User: A phenylalanine on a helix of nuclear transport factor 2 sits amid the site this nanobody is modelled against. How do the proteins meet?

Target: MANFADVAKQFVEFYYHQFDADRKQLAPLYILTIRQRENSMLTFESASIAGVGGIVEKLSCLPFEKVKHAVSTLDAQPSENGGILILVTGALLVDEEERSMNYSQAFQLLPDGAGSYFIYNDIFKLVFG

Starting nanobody: QVQLVESGGGVVQPGRSLRLSCAASGFTIRFSAMGWYRQAPGKQRELVASILILFNYINYADSVKGRFTISRDNSKNTMYLQMNSLKPEDTAVYYCARSDDYRPDTEEDYPYWGQGTQVTVSS

The predicted pose of the binder on its target:
């Protein structure tokens, strides 16, 4: 409980580092136990996908060859059942484009019962204007 | 002071199993990136398995996938390597390592090492 902000910071730094390096390798962050894998959900630009397999497929098929996330703000709150709610705002640089795209992303982390966290909910939205 | 103490090594026949333990003190493994490396005689040290415990993010070398399993018991501050279906080429000194960086990429990102435990797989 007292360290939820530190956990959120470490998660966001690790998540985007791994996303930008090789997003196909994000699957383990959605993995907890067999029965909890089907409960993870990604909503990407209003398209909702449940389950680790579908989530990884969606991320792999995004039309980015090179991507970099630049975090502008990060806020976190403890949530029910020992979870952590995280809101990120920032900018994406995609391929060799000079203009970045603004985005917001919300994560709900839940404890796995063995001292680790996994992603339960993930909502990503490009922000225009 | 950070200390890592490996145990569980030994001499076994091919096809058998061993379980290595890495007892940690001076830090809490839950908030660390941890790894198992091995070094065979005359060869460079190589990554066997790694874990970022806080997010249960695990990687294995291709040569051990499906045979080795990294795990931990946070209450005992101990990391494990279950080594099944052992082969002569698994013969090496096995080292436990810890990184202050929760995104280690290479061996140089692990400044803390144990003394090693010998695993010998002989026919």
């Amino acid at each position: 409980m007292a360290n939820f902000a530190d956990v959120a910071k470490q998660f966001v730094e690790f998540y985007y580092h791994q996303f930008d390096a090789d997003r196909k390798q994000l699957a383990p962050l959605y993995i907890l136990t067999i029965r909890q894998r089907e409960n993870s959900m990604l909503t990407f630009e209003s398209a909702s996908i449940a389950g680790v397999g579908g989530i990884v497929e969606k991320l792999s098929c995004l039309p980015f060859e090179k991507v970099k996330h630049a975090v502008s703000t990060l806020d976190a709150q403890p949530s029910e059942n020992g979870g952590i709610l995280i809101l990120v705002t920032g900018a994406l640089l995609v391929d060799e484009e000079e203009r970045s795209m603004n985005y917001s992303q919300a994560f709900q982390l839940l404890p796995d019962g063995a001292g680790s966290y996994f992603i339960y909910n993930d909502i990503f939205k490009l922000v225009f204007g | 002071q950070v200390q890592l103490v490996e145990s569980g090594g030994g001499v076994v026949q091919p096809g058998r199993s061993l379980r290595l333990s890495c007892a940690a003190s001076g830090f809490t493994i839950r908030f660390s990136a941890m790894g198992w490396y091995r070094q065979a005689p005359g060869k460079q040290r190589e990554l066997v398995a790694s874990i970022l415990i806080l997010f249960n993010y695990i990687n294995y070398a291709d040569s051990v996938k499906g045979r080795f399993t990294i795990s931990r018991d946070n209450s005992k501050n101990t990391m494990y390597l279950q080594m099944n279906s052992l082969k002569p080429e698994d013969t090496a000194v096995y080292y436990c390592a810890r990184s202050d960086d929760y995104r280690p990429d290479t061996e140089e990102d692990y400044p803390y090492w144990g003394q090693g435990t010998q695993v010998t797989v002989s026919s």

Advisor: Every structure and binding outcome here comes from computation rather than measurement. Numbering runs sequentially along each chain, not by an antibody scheme.

That residue is the target's Phe14, touched by the binder's Leu52 and Tyr57 in CDR2 and Arg103 in CDR3. CDR2 also pairs its backbone with a target strand at Tyr117. This nanobody is our first working design.

User: How does binding shift, if at all, with Ile53Asn, Leu54Lys, Phe55Leu and Tyr57Trp in the binder?

Advisor: Predicted binding shifts sharply downward. In the working design, these CDR2 residues hydrogen-bond to the target's strand and cover a largely nonpolar surface including Val7, Phe11 and Leu29. The mutant has no reliable pose, so the damage cannot be traced to one mutation.

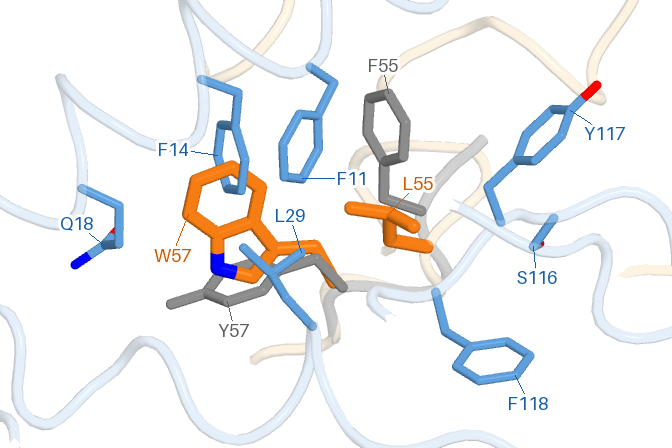
Tyr57Trp and Phe55Leu overlaid on the earlier pose near target Phe11, Phe14 and Leu29, with old side chains gray, new ones orange and target residues blue. In every panel, a dashed line is a polar contact in that particular model; the text goes by what most predictions agree on, which may be fewer bonds.

User: Summarise the binding consequence of Phe55Met, Tyr102Trp and Arg103His.

Advisor: Greatly enhanced binding is predicted, and this becomes the working design. In CDR2, Met55 keeps target Phe11 and Tyr117, leaving Val7 and Gln10 for Leu29. In CDR3, Trp102 gives up tyrosine's hydrogen bond to target Glu13 but reaches Phe11 and Phe14, while His103 keeps arginine's partners. Better nonpolar coverage may explain the gain, though no mutation is isolated.

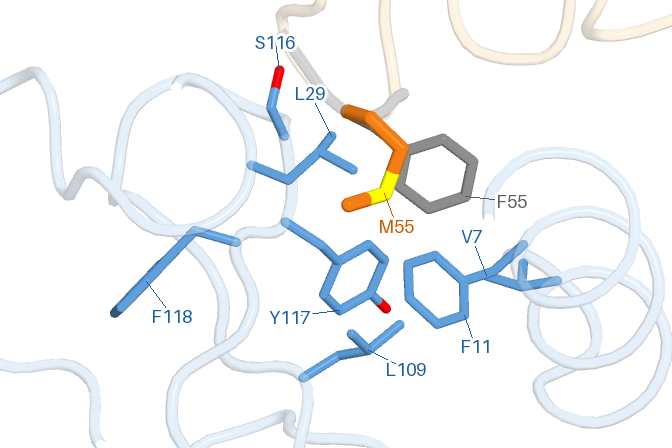
Phe55Met beside target Phe11, Leu29 and Tyr117.

User: In brief, what's the effect of Phe31Leu, Leu54Ser, Met55Val and His103Ser?

Advisor: Strongly negative, as modelled. Ser54 keeps the backbone bond to target Tyr117 but loses leucine's packing. Val55 no longer reaches target Phe11 or Tyr117, Ser103 loses target Phe14, and Leu31 in CDR1 only grazes the surface. The smaller side chains probably leave the aromatic patch underfilled.

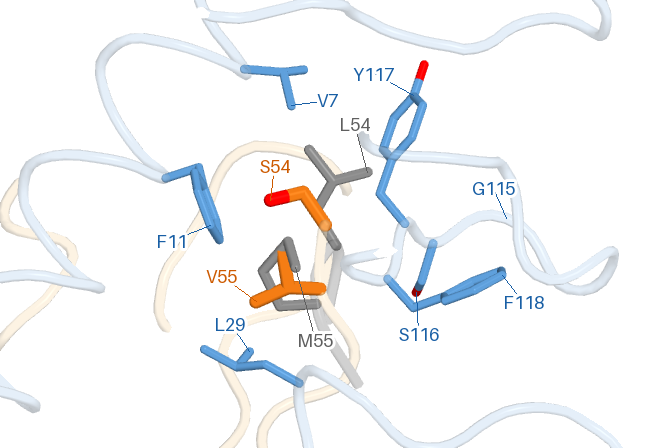
Met55Val and Leu54Ser near target Val7, Phe11, Leu29 and Tyr117.

User: Compared with the working design, do Leu52Phe, Leu54Val and Tyr57Trp improve binding?

Advisor: No, predicted binding declines steeply. The binder's Leu52 and Tyr57 both rest against target Phe14, so bulkier replacements may crowd it. Without a dependable pose, that remains a guess.

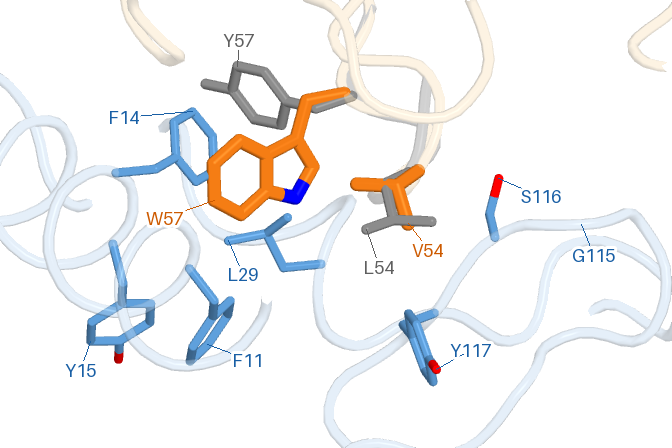
Tyr57Trp and Leu54Val overlaid on the earlier pose near target Phe14, Leu29 and Tyr117.

User: If we swap in Tyr57Gln, Trp102Tyr and Asp105Ile, does the binder hold on differently?

Advisor: Yes, it is expected to lose much of its hold, and its placement becomes uncertain. Glutamine lacks the ring that Tyr57 lays against target Phe14, Pro28 and Leu29. In CDR3, tyrosine offers less surface than Trp102, and isoleucine's side chain cannot replace Asp105's hydrogen bond to target His17.

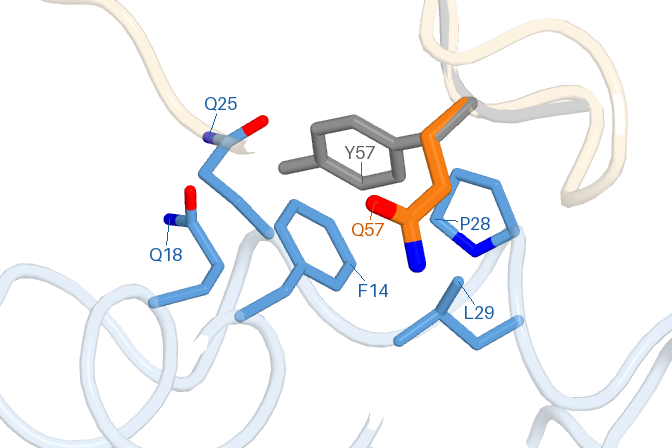
Tyr57Gln overlaid on the earlier pose near target Phe14, Gln18 and Pro28.

User: Which way, if any, does binding shift with Leu54Ser, Tyr57Thr, Asp100His and Asp105Tyr?

Advisor: Far downward in the prediction, with no trustworthy pose. Asp100 in CDR3 only brushes target Gln10, so likelier causes are shrinking the packing residues Leu54 and Tyr57 or disturbing Asp105's bond to target His17.

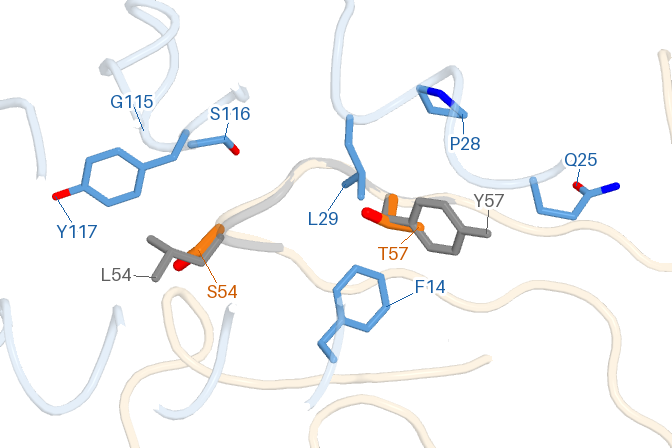
Tyr57Thr and Leu54Ser overlaid on the earlier pose near target Phe14, Leu29 and Tyr117.

User: Sum up what Ile53Asp, Leu54Ala and Asn56Glu do to binding.

Advisor: Computed binding is greatly reduced, and the mutant cannot be placed reliably. Binder positions 53 and 54 normally hydrogen-bond to target Ser116 and Tyr117, while Asn56 lies near target Asp112. New carboxylates might be repelled there or be costly to bury.

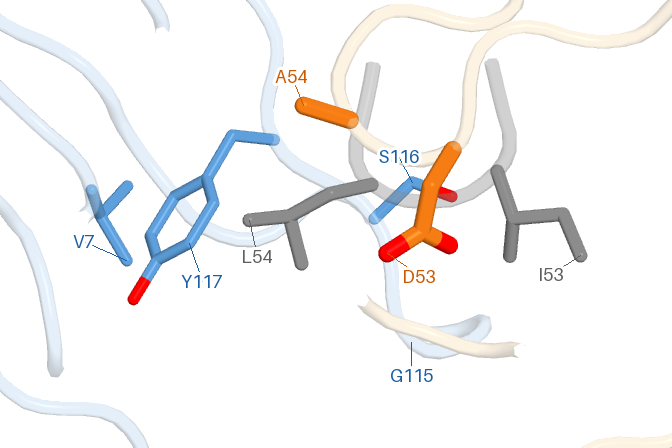
Leu54Ala and Ile53Asp overlaid on the earlier pose near target Ser116 and Tyr117.

User: What's the effect of Tyr57Phe, Trp102Thr and Asp105Asn?

Advisor: Negative, by prediction. Phe57 still touches target Phe14 and Gln18 but loses Pro28 and Leu29, along with the hydrogen bonds to Gln18 and the Gln25 backbone. That suggests tyrosine's hydroxyl positions the ring. However, Thr102 also loses target Phe11 and Asn105 releases target His17, so the cost may be shared.

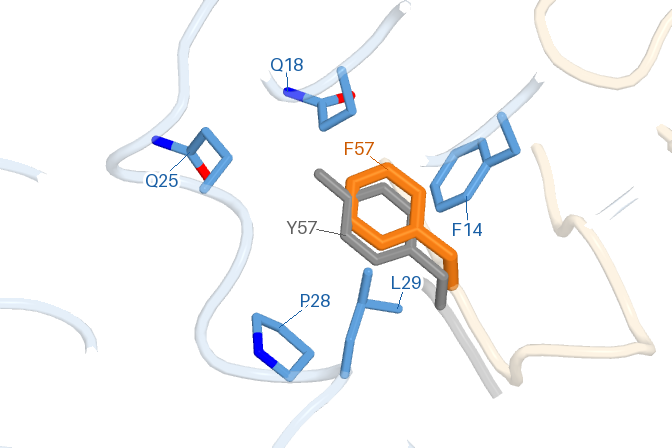
Tyr57Phe among target Phe14, Gln18, Gln25 and Pro28.

User: Do Arg30Tyr, Leu54Ala and Met55Lys improve on the working design?

Advisor: No, modelled binding falls heavily, leaving no credible pose. Arg30 in CDR1 normally bonds to the backbone of target Gly115, and Met55 nestles among target Phe11, Leu29 and Tyr117. Putting lysine's charge in that greasy pocket is a plausible cause.

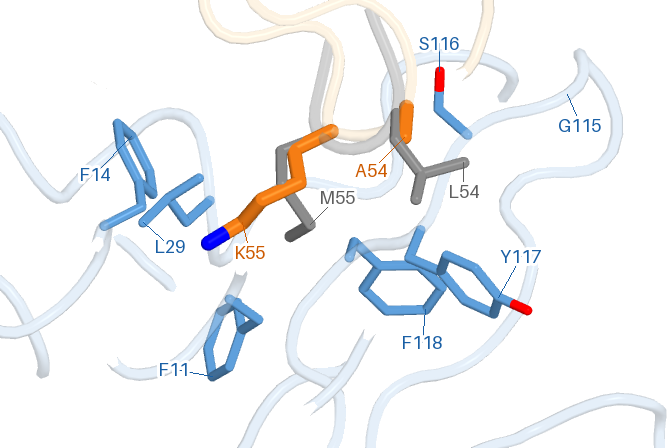
Met55Lys and Leu54Ala overlaid on the earlier pose near target Phe11, Leu29 and Tyr117.

User: With Arg30Lys, Leu52Ile and Tyr57Leu, does the binder's hold change?

Advisor: Yes, its predicted hold is far weaker. The first two mutations look conservative, whereas Leu57 has neither the ring that meets target Phe14 nor a hydroxyl for target Gln18 and Gln25. The pose is too uncertain to confirm that explanation.

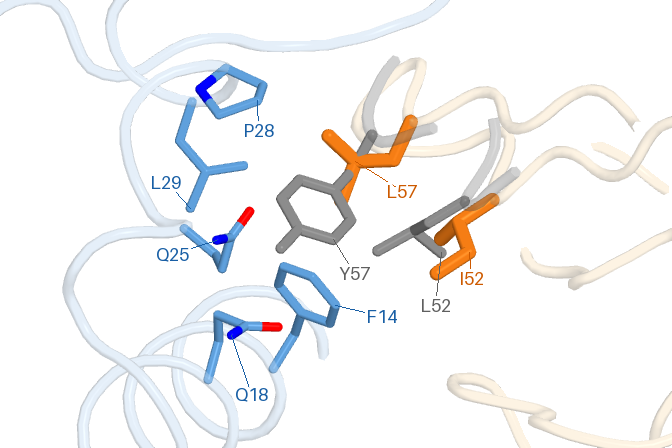
Tyr57Leu and Leu52Ile near target Phe14, Gln18 and Leu29.

User: Does binding shift with Leu54Lys, Asn56Asp and Tyr57His?

Advisor: It is computed to shift far downward, with no settled pose. Within CDR2, this puts a charge where leucine meets target Val7, an acid near target Asp112, and a smaller, more polar ring by target Phe14. Any of these could hurt.

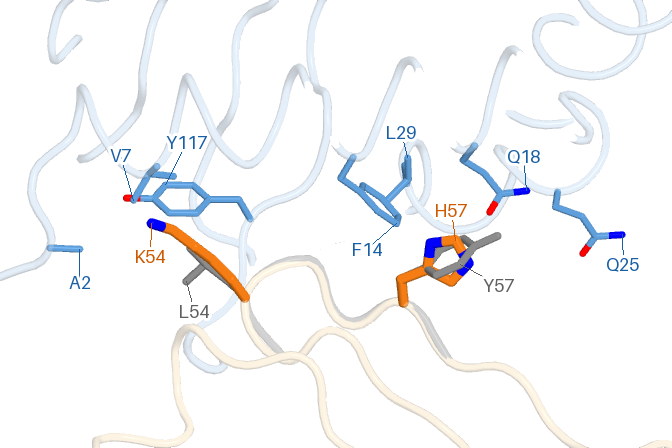
Leu54Lys and Tyr57His overlaid on the earlier pose near target Val7, Phe14 and Tyr117.

User: Summarise the consequence of Phe31Asp, Leu54Ala and Met55Phe.

Advisor: Enhanced binding is predicted, making this the working design. Phe55 keeps methionine's partners and adds target Leu109 and Phe118. Ala54 sheds leucine's packing but retains the backbone bond to target Tyr117, while the binder's Trp102 gains target Val7 and loses Phe14. Asp31 makes no lasting contact.

A smaller neighbor may let Phe55 settle deeper than in the starting nanobody. The earlier losses involving Leu54Ala therefore probably depend on its companion mutations.

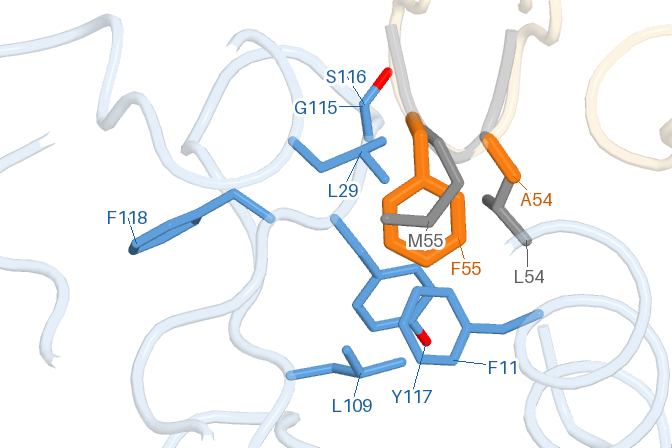
Met55Phe and Leu54Ala near target Phe11, Leu109, Tyr117 and Phe118.

User: What's the effect of Phe55Met, Asp100Lys, Asp101Ser and Glu107Val?

Advisor: Positive, as computed, and all are carried into the working design. Met55 trades target Leu109 and Phe118 for Phe14. The binder's Trp102 regains target Phe14, Tyr57 again lies against target Gln18, and His103 adds a hydrogen bond to target His17. In CDR3, Lys100 keeps the backbone bond to target Gln10, while Ser101 and Val107 make no steady contact. Removing acids might also help near target Glu13, but the contributions cannot be separated.

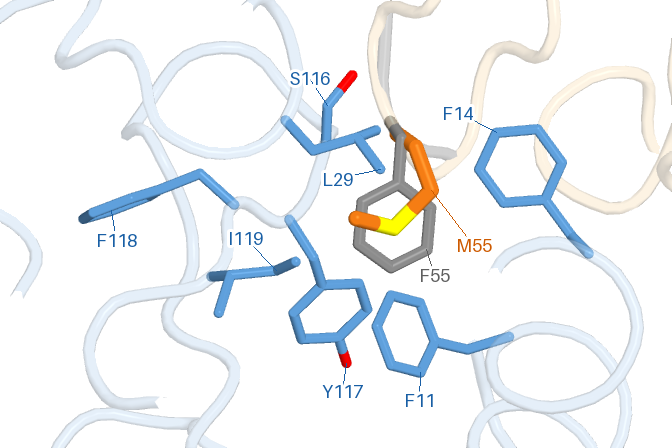
Phe55Met among target Phe11, Phe14, Leu29 and Tyr117.

User: Is binding improved by Arg30Ser, Ala54Ile, Trp102Phe and His103Arg?

Advisor: No, a large decline is predicted, without a reliable pose. The binder's Trp102 and His103 together cover the target helix from Val7 to His17, and replacing both may spoil that fit. Serine may also be too short to keep Arg30's bond to target Gly115.

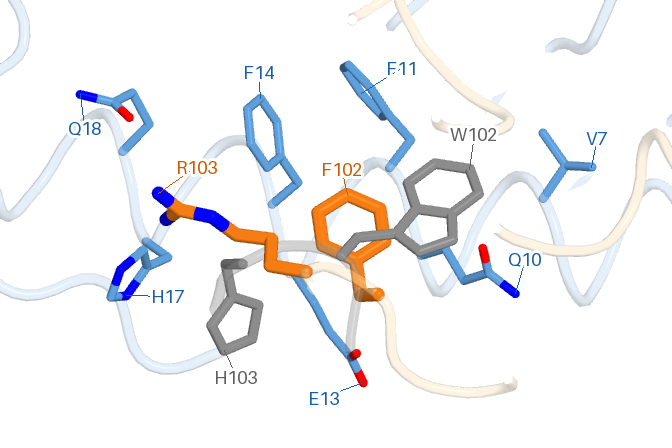
Trp102Phe and His103Arg overlaid on the earlier pose near target Phe11, Phe14 and His17.

User: If we swap in Arg30Tyr, Asp31Tyr and Ala54Met, is the hold any different?

Advisor: Not really; it is predicted to be about the same, so the working design stays. Tyr30 keeps the bond to target Gly115, Tyr31 meets target Ala2 and Val7, and Met54 rests on target Val7 and Tyr117. These gains may be offset as the binder's Met55 loses target Phe14 and Trp102 loses target Val7.

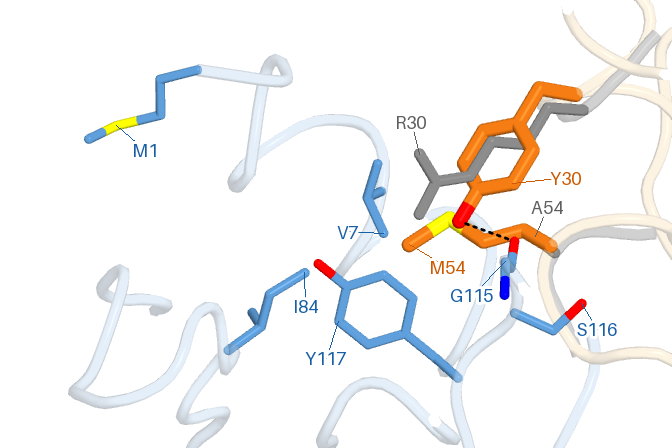
Ala54Met and Arg30Tyr near target Val7, Gly115 and Tyr117.

User: How does binding shift, if at all, with Leu52Tyr, Ala54Val and His103Asp?

Advisor: Steeply downward, in the model. Tyr52 and Val54 keep their predecessors' contacts, but Asp103 holds only target His17, losing Glu13 and Phe14. The binder's Lys100 and Trp102 also release target Gln10. Repulsion between Asp103 and target Glu13 may be displacing CDR3.

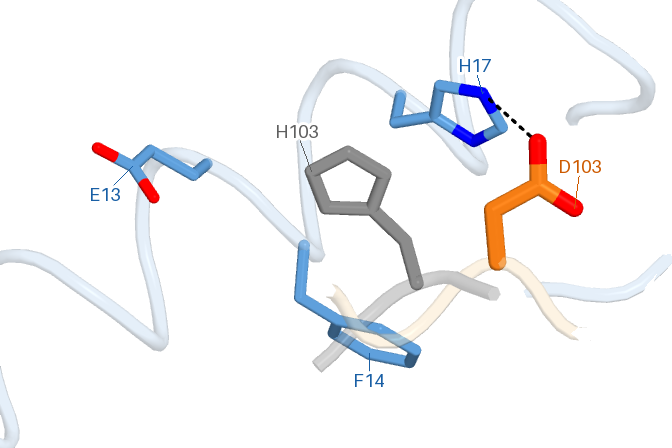
His103Asp beside target Glu13, Phe14 and His17.

User: Sum up binding with Leu52Met, Met55Tyr, Trp102Met and His103Ile.

Advisor: Greatly reduced, by prediction. Each replaced residue touches target Phe14, so its surroundings change all at once, and Tyr55 brings a hydroxyl to a nonpolar pocket. No dependable pose shows which matters most.

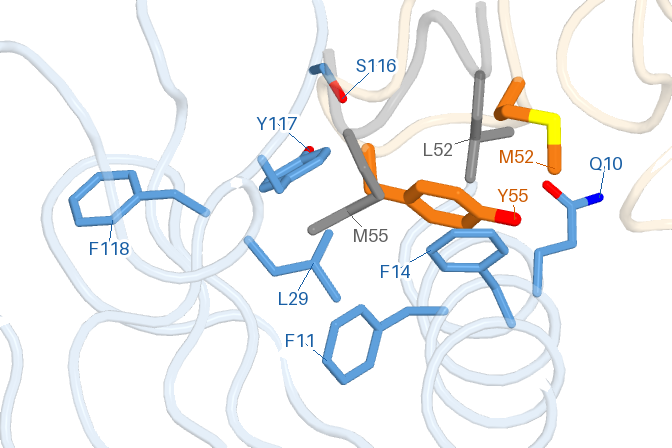
Met55Tyr and Leu52Met near target Phe11, Phe14 and Leu29.

User: Against the working design, do Thr28Asp, Met55Phe and Lys100Asp improve binding?

Advisor: No, predicted binding is on a par, and the mutations are not kept. Asp28 in CDR1 gains a hydrogen bond to the backbone of target Met1. Phe55 reaches target Leu109 and Phe118 again, but both it and Trp102 lose target Phe14. Asp100 preserves the backbone bond to target Gln10. Reversing positions 55 and 100 without evident cost cautions against crediting either for the earlier gain.

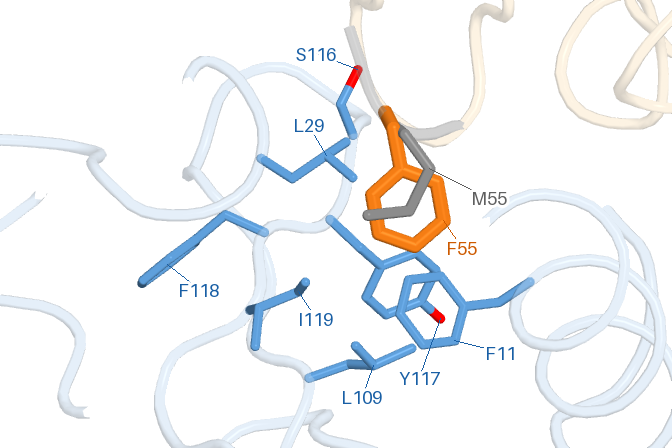
Met55Phe among target Phe11, Leu109, Tyr117 and Phe118.

User: Which design comes out best overall?

Advisor: The one carrying Phe31Asp, Leu54Ala, Phe55Met, Asp100Lys, Asp101Ser, Tyr102Trp, Arg103His and Glu107Val. It is predicted to bind far better than the start, with a confidently modelled interface.

Final nanobody: QVQLVESGGGVVQPGRSLRLSCAASGFTIRDSAMGWYRQAPGKQRELVASILIAMNYINYADSVKGRFTISRDNSKNTMYLQMNSLKPEDTAVYYCARSKSWHPDTVEDYPYWGQGTQVTVSS

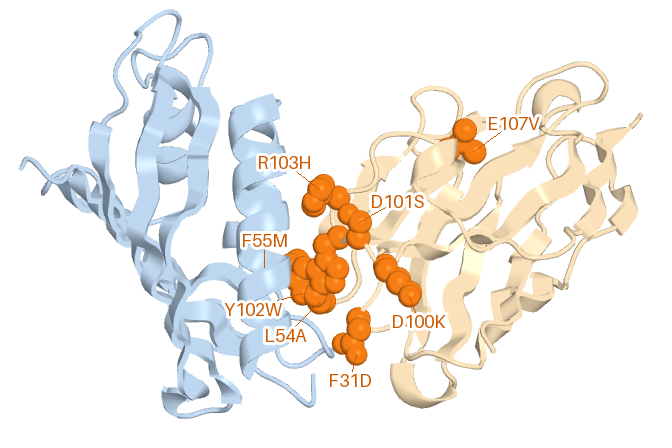
The whole final complex, with the target pale blue, the binder pale orange and side chains that differ from the start as orange spheres.

User: What does this target want from a binder?

Advisor: The predictions favor nonpolar coverage of target Phe11, Phe14 and Leu29, edged with hydrogen bonds. Because the mutations come in groups, individual preferences are inferences.

In CDR2, they favor Leu52, methionine or phenylalanine at 55, and Tyr57, which supplies both a ring and a hydroxyl. Every mutant replacing Leu52 or Tyr57 fares worse. Positions 53 and 54 bond to the target through their backbone, and 54 can accommodate alanine, leucine or methionine. In CDR3, they favor Trp102 and His103 along the target helix, with Asp105 bonding to target His17. CDR1 appears more tolerant.

They disfavor lysine at 54 or 55, beta-branched residues at 54, valine or tyrosine at 55, and acids at 53, 56 or 103. Extra contacts at the rim bring no predicted gain in mutants that also give up packing around target Phe14.